# Side-chain substitutions in a minibinder against a MalT-like TPR protein

The target was a MalT-like TPR region domain-containing protein from Asticcacaulis sp. AC402.

Target sequence: MVSSGKKLAESARSKRRSGDNPGAVTDYTRAEAAYTLEGDKGGRAYCLRHRGDILRELGQTTEGEIRLREAERLYRQLDDPLGLANTLRCLALMRDDIAATALWLEARLLYQSLGVEAGIAEADCHLVSHSRASE

Starting minibinder, 91 residues: MTKKEIVKFILEITESEDYKELTKLLKELGLEDLADIFYKTILLIAKKSKKEGASDEELKILKKEIKYAIKYGKKYYKIYSKSGKKKKFDE

The site was a largely helical surface. The binder's helix 3 laid Leu34, Ile37, Phe38, Thr41 and Ile45 along a mostly nonpolar strip that included the target's Ile98, Ala102, Leu105, Leu109 and Leu127. Helix 4 ran from the target's charged Arg69, Glu72, Arg76 and Glu106 toward its Asp79, Pro81 and Ser113. All structures and changes in binding described here came from computation, not experiment.

## Tyr76 to Gln

This mutant came out about level with the starting design in the prediction and was not kept. On helix 4, Tyr76 had packed against the target's Pro81 and Leu110. Glutamine held on to Pro81, gave up Leu110 and hydrogen-bonded to the target's Asp79. The binder shifted, and its Glu65 lost a salt bridge to the target's Arg69. Gains and losses may have cancelled.

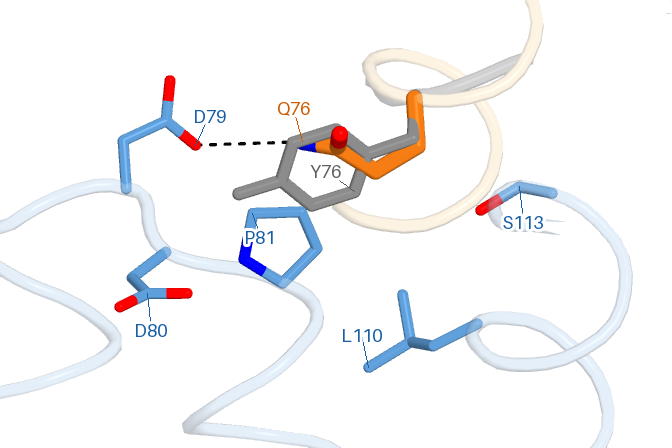
Tyr76 to Gln near the target's Asp79, Pro81 and Leu110, with the old side chain gray, the new one orange and target residues blue. In every panel, a dashed line is a polar contact in that particular model; a bond that most other predictions lack is treated as absent in the text.

## Leu34 to Met, Ile66 to Arg and Ala69 to Pro

These substitutions were predicted to destabilize the complex severely, and no reliable binding arrangement emerged. Leu34 had rested on the target's Arg108, Leu109 and Gln112, and Ala69 on its Glu106, while Ile66 had no consistent partner. Proline lacks a backbone amide hydrogen and could have disrupted helix 4, although its effect was not isolated.

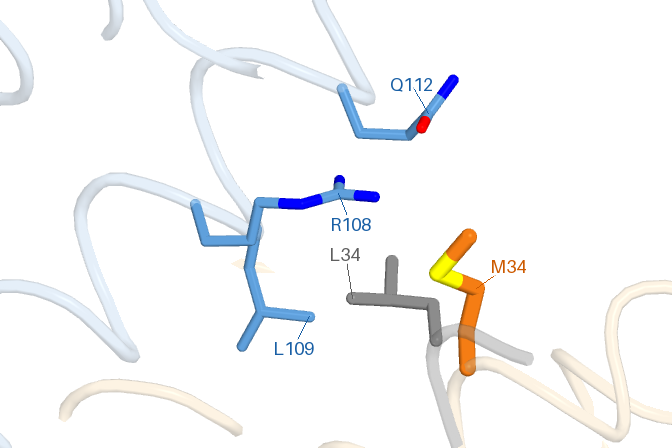
Leu34 to Met, laid onto the earlier pose beside the target's Arg108, Leu109 and Gln112.

## Lys40 to Arg

Arginine came out behind in the prediction, despite preserving the positive charge. Both side chains at this helix 3 position only grazed the target's Ser131, and the binder's Leu44 gained packing on the target's Ala133. The contacts did not explain the decline.

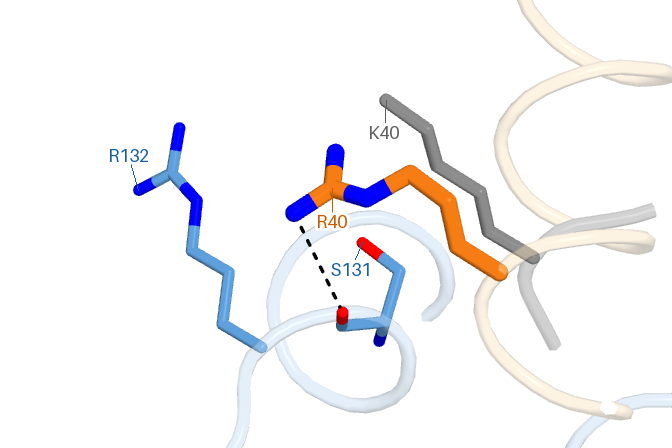
Lys40 to Arg near the target's Ser131 and Arg132, with the old binder laid onto the new pose.

## Lys40 to Gly

Removing the same side chain was predicted to destabilize the complex. The faint contact with the target's Ser131 disappeared, as did the distant salt bridge from the binder's Glu65 to the target's Arg69. Glycine tends to loosen helices, but that could not account for the arginine result, so the preference for lysine remained unexplained.

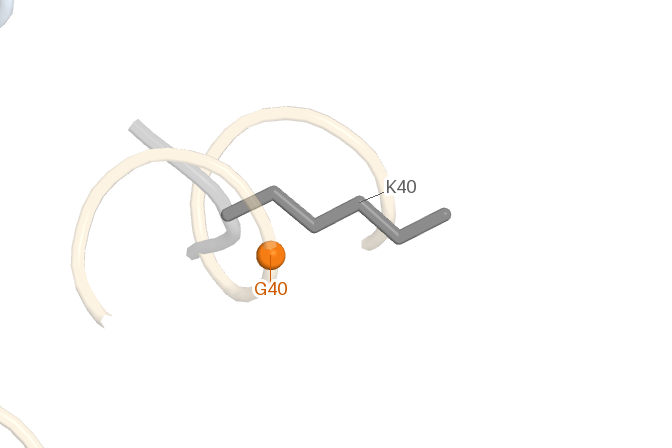
Lys40 to Gly, with the old binder laid onto the new pose and no target residue close enough to draw.

## Leu44 to Glu

The prediction put this mutant far behind the starting design. Leu44, on helix 3, had lightly touched the target's Thr101, His130 and Ser131. Glutamate brushed His130, Ser131 and Ser134 without forming a salt bridge, and a new hydrogen bond from the binder's Thr41 to the backbone of the target's Leu127 did not compensate. A plausible inference was that this position needed nonpolar character, either for the interface or for the binder's own packing.

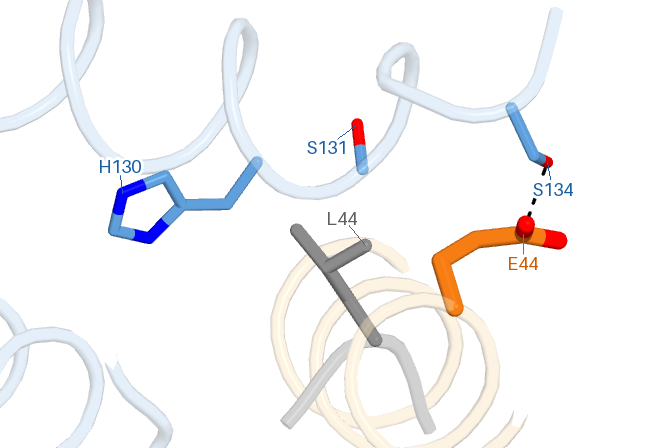
Leu44 to Glu near the target's His130, Ser131 and Ser134, with the old binder laid onto the new pose.

## Glu91 to Met

Methionine made little difference to the predicted stability of the complex. Neither side chain at the binder's flexible-looking loop end engaged the target steadily, so losing the charge probably mattered little. The starting design remained the running best.

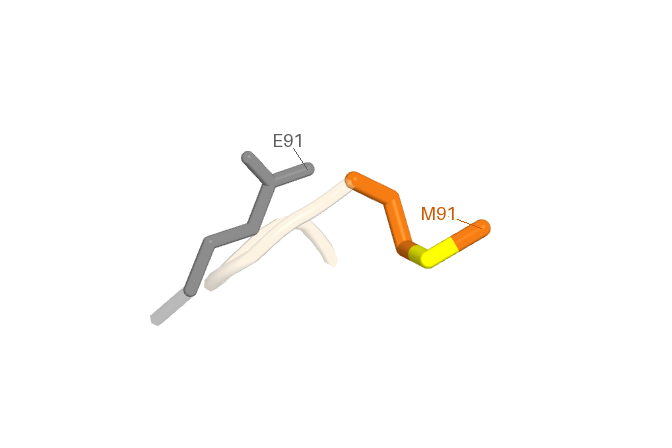
Glu91 to Met, with the old binder laid onto the new pose and no target residue within drawing range.

## Lys48 to Glu, Glu65 to Arg and Ser81 to Gly

Together these substitutions were predicted to stabilize the complex, and all three were carried forward in a new running best. On helix 4, Glu65 had formed a salt bridge with the target's Arg69 while lying near its like-charged Glu72 and Glu106. Arginine paired with Glu72 instead and packed against the target's Ala102 and Leu103, at the price of sitting near its Arg69 and Arg76.

Arginine's long hydrocarbon stem and charged tip could suit such a mixed surface. Glu48 packed on the target's Ile98 as lysine had, and loop position 81 had no steady contact before or after. The contacts thus pointed to Arg65, but no mutant tested that substitution alone.

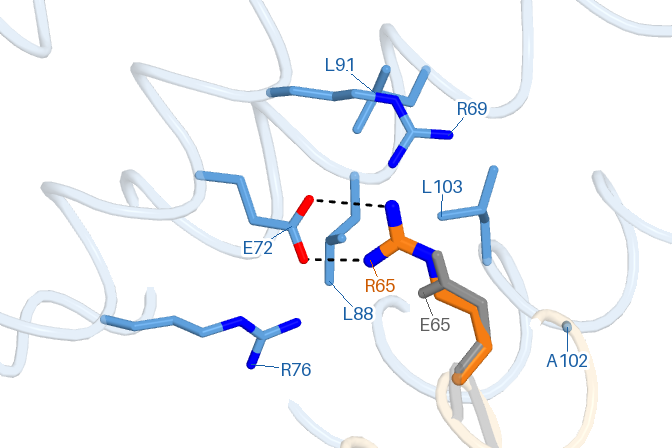
Glu65 to Arg among the target's Arg69, Glu72, Arg76, Ala102 and Leu103.

## Leu26 to Ala, Leu44 to Lys and Glu48 to Asp

A large destabilization was predicted for this mutant relative to the new running best. Alanine on helix 2 lost a slight touch on the target's Leu109. Lysine lost the packing that Leu44 now made on the target's His130, while Asp48 stayed on its Ile98. Farther away, the binder's Tyr77 let go of Leu109. The result fitted a nonpolar preference at position 44, though any of the substitutions could have contributed.

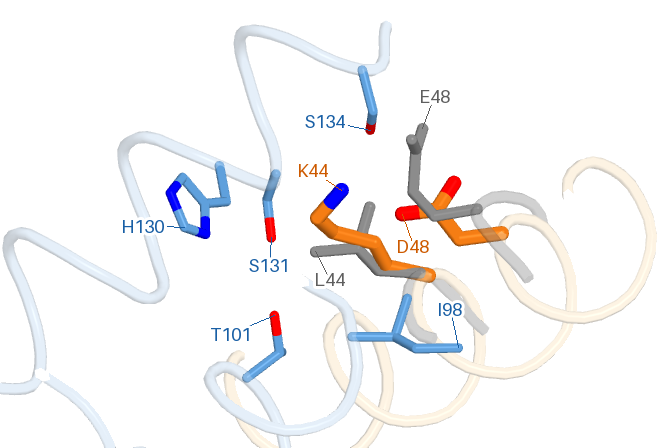
Leu44 to Lys and Glu48 to Asp near the target's Ile98, Thr101 and His130.

## Leu44 to Gln, Glu48 to Lys and Tyr68 to Asp

This combination came out behind in the prediction. Gln44 lost the packing on the target's His130, and the restored Lys48 still lay on its Ile98. On helix 4, Tyr68 had packed against the target's Arg76, whereas aspartate only skimmed its Glu106. Either loss of packing could have been costly, and aspartate made no compensating salt bridge with Arg76.

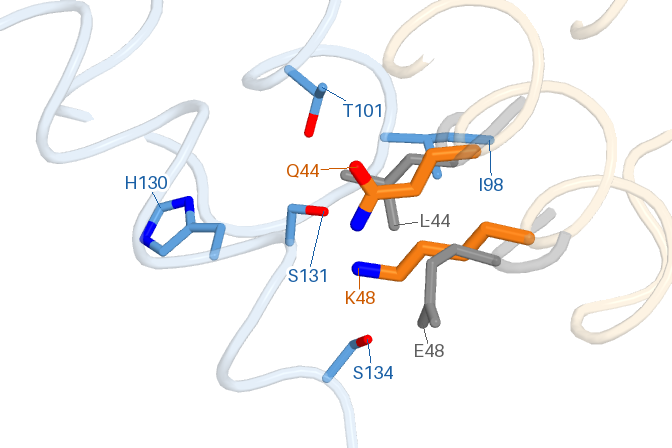
Leu44 to Gln and Glu48 to Lys beside the target's Ile98, Thr101 and His130.

## Glu52 to Gln

The predicted stability was essentially unchanged, and the substitution was not kept. Glu52, on helix 3, had only brushed the target's Ile98, and glutamine had no lasting contact. The negative charge apparently contributed little at this edge of the site.

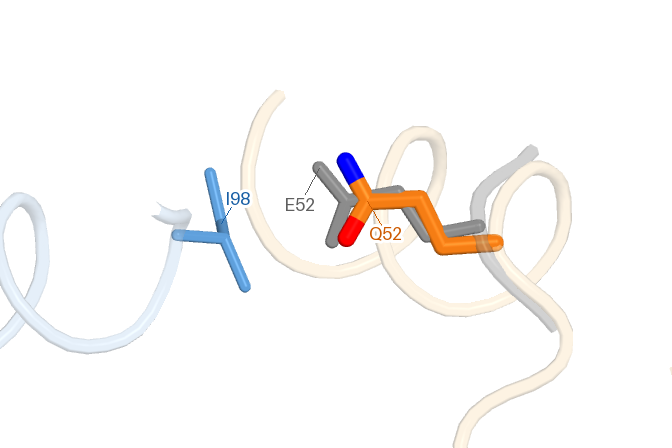
Glu52 to Gln near the target's Ile98.

## Glu48 to Thr, Glu52 to Ile and Tyr72 to Ala

This mutant drew roughly even with the running best in the prediction and did not replace it. Thr48 maintained the packing on the target's Ile98, which Ile52 did not steadily reach. On helix 4, Tyr72 had leaned on the target's Arg76, while alanine packed against its Glu106 and Leu110. The binder's Ala69 also gained the target's Leu105, and its Tyr80 gained Pro81 and Leu114. This new packing may have offset the missing ring.

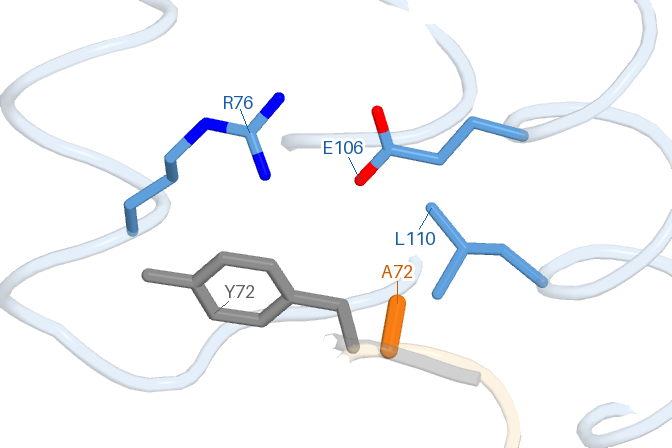
Tyr72 to Ala beside the target's Arg76, Glu106 and Leu110.

## Lys40 to Val, Leu44 to Asp and Tyr72 to His

In the prediction, these substitutions fell far behind. Val40 lost the light touch on the target's Ser131, Asp44 traded packing on its His130 for a marginal contact with Ser131, and His72 left its Arg76 without finding another partner. An added salt bridge from the binder's Arg65 to the target's Glu106 was not enough. Aspartate echoed the earlier glutamate at position 44, but position 40 had also proved sensitive.

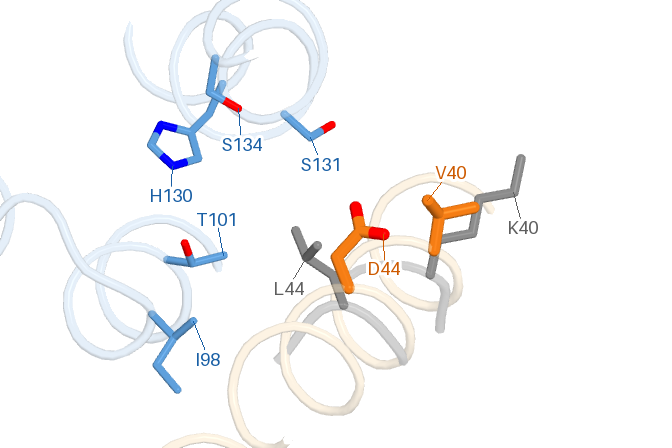
Leu44 to Asp and Lys40 to Val near the target's Thr101, His130 and Ser131.

## Leu31 to Ala, Arg65 to Val and Ala69 to Val

This mutant was predicted to destabilize the complex greatly, and it could not be placed on the target with confidence. Leu31, in a loop, had packed on the target's Gln112, and Ala69 on its Glu106. Valine at position 65 could not reproduce arginine's salt bridge with the target's Glu72, and at position 69 its branching might have crowded the interface. These possible costs could not be separated.

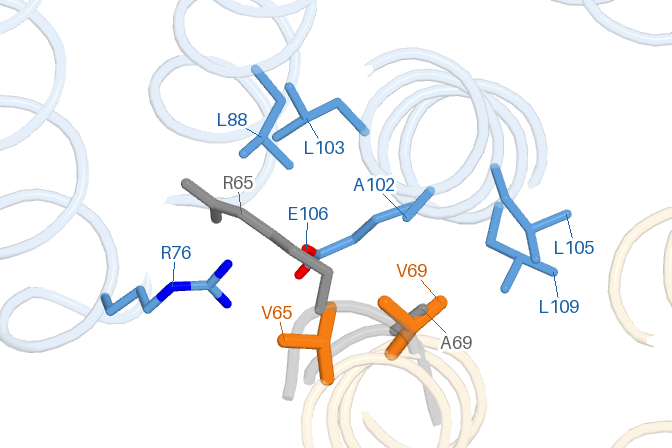
Arg65 to Val and Ala69 to Val near the target's Arg76, Ala102, Leu103 and Glu106.

## Leu44 to Met

Methionine left the prediction much as it was, and leucine was retained. Where leucine had packed on the target's His130, the more flexible chain also reached its Thr101, Ser131 and Ser134. Wider contact brought no clear gain, but tolerance of methionine supported the inference that nonpolar character mattered here.

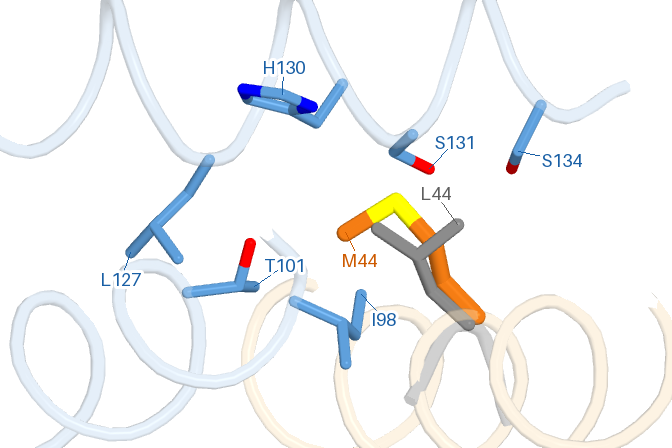
Leu44 to Met among the target's Thr101, His130, Ser131 and Ser134.

## Tyr77 to Phe

Phenylalanine came out ahead in the prediction and was carried into the running best. On helix 4, Tyr77 had packed on the target's Leu109, Gln112 and Ser113 and hydrogen-bonded to the backbone of Leu109 and Ser113. Phenylalanine kept the packing without those bonds. The binder's Tyr80 gained contact with the target's Leu114, and its Gly84 formed a backbone-to-backbone hydrogen bond with Ser113. Removing the hydroxyl may have let this region settle better and spared the cost of stripping water from a polar group.

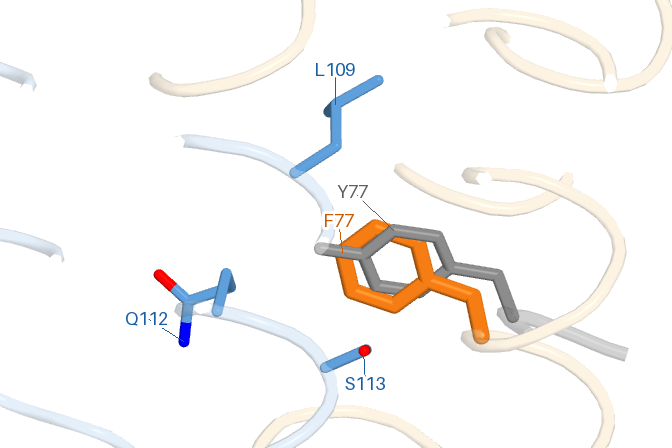
Tyr77 to Phe against the target's Leu109, Gln112 and Ser113.

## Leu34 to Gln, Leu44 to Asp and Phe77 to His

The prediction had these substitutions destabilizing the complex. Gln34 left the target's Arg108, Leu109 and Gln112 to hydrogen-bond with its Asp124 and pack on Leu127. Asp44 exchanged light touches on the target's Ile98 and Thr101 for packing on Ser134. His77 retained the ring's contacts and restored a hydrogen bond to the backbone of the target's Leu109.

The binder shifted, however, and its Phe38, Thr41 and Ile45 lost contact with the target's Leu109, Leu105 and Thr101, respectively. The new polar bonds seemed a poor exchange for the original helix 3 packing.

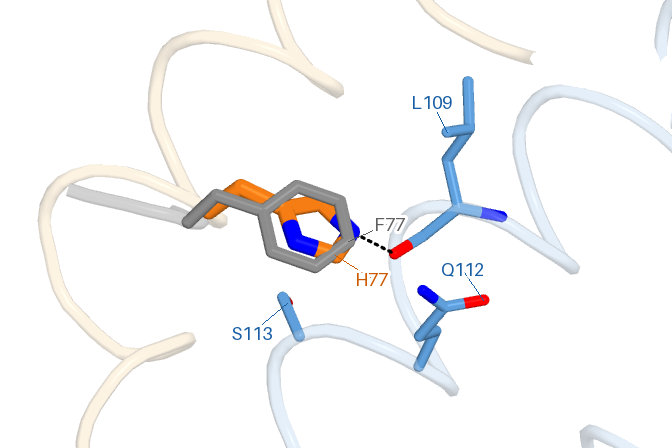
Phe77 to His beside the target's Leu109, Gln112 and Ser113.

## Glu52 to Asn

Asparagine came out neither clearly ahead nor behind in the prediction and was not adopted. The slight contact with the target's Ile98 vanished, as did the backbone bond between the binder's Gly84 and the target's Ser113. Neither appeared essential.

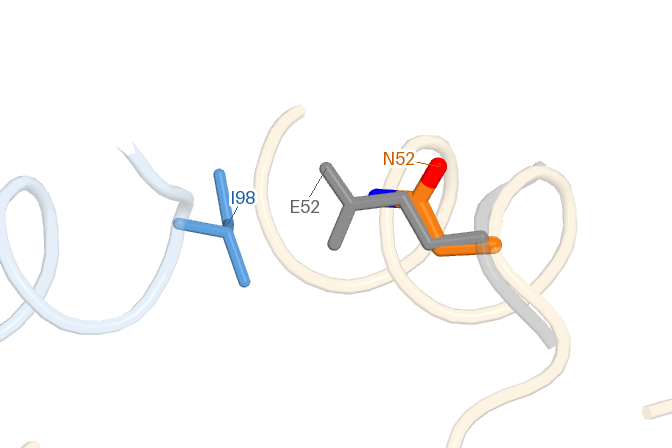
Glu52 to Asn near the target's Ile98.

## What the target favored

The best design overall combined Lys48 to Glu, Glu65 to Arg, Tyr77 to Phe and Ser81 to Gly. It came out far ahead of the start in the prediction, with a confidently modelled interface.

Final sequence: MTKKEIVKFILEITESEDYKELTKLLKELGLEDLADIFYKTILLIAKESKKEGASDEELKILKKRIKYAIKYGKKYFKIYGKSGKKKKFDE

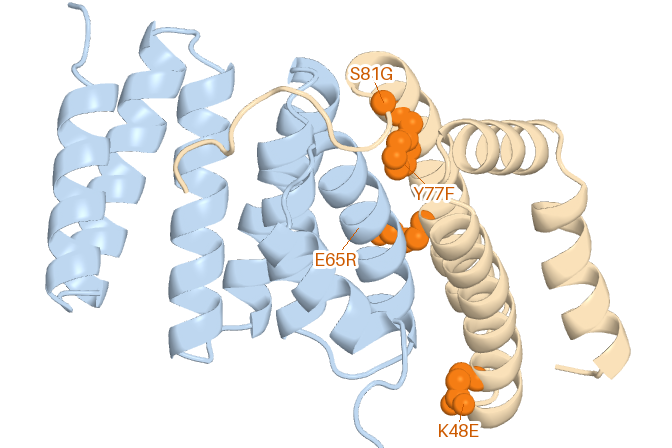
The final complex, with the target pale blue, the binder pale orange and side chains that differ from the start as orange spheres.

The predictions favored largely nonpolar packing along the target's strip from Ile98 to Leu109, supplied by the binder's Leu34, Phe38, Thr41, Ile45, Leu62 and small Ala69, although these were not tested singly. Position 77 favored a nonpolar ring against the target's Leu109, Gln112 and Ser113, the only gain traced to a single substitution. Arginine appeared to suit position 65, pairing with the target's Glu72 while packing on Ala102 and Leu103. At the margin, the binder's Tyr68 covered the target's Arg76, and its Lys75 and Tyr76 engaged Asp79.

Position 44 favored leucine or methionine, and position 40 lysine, while positions 52 and 91 tolerated change. The predictions argued against charged or polar residues at position 44 and, less certainly, against proline or valine at position 69 and trading helix 3 packing for hydrogen bonds.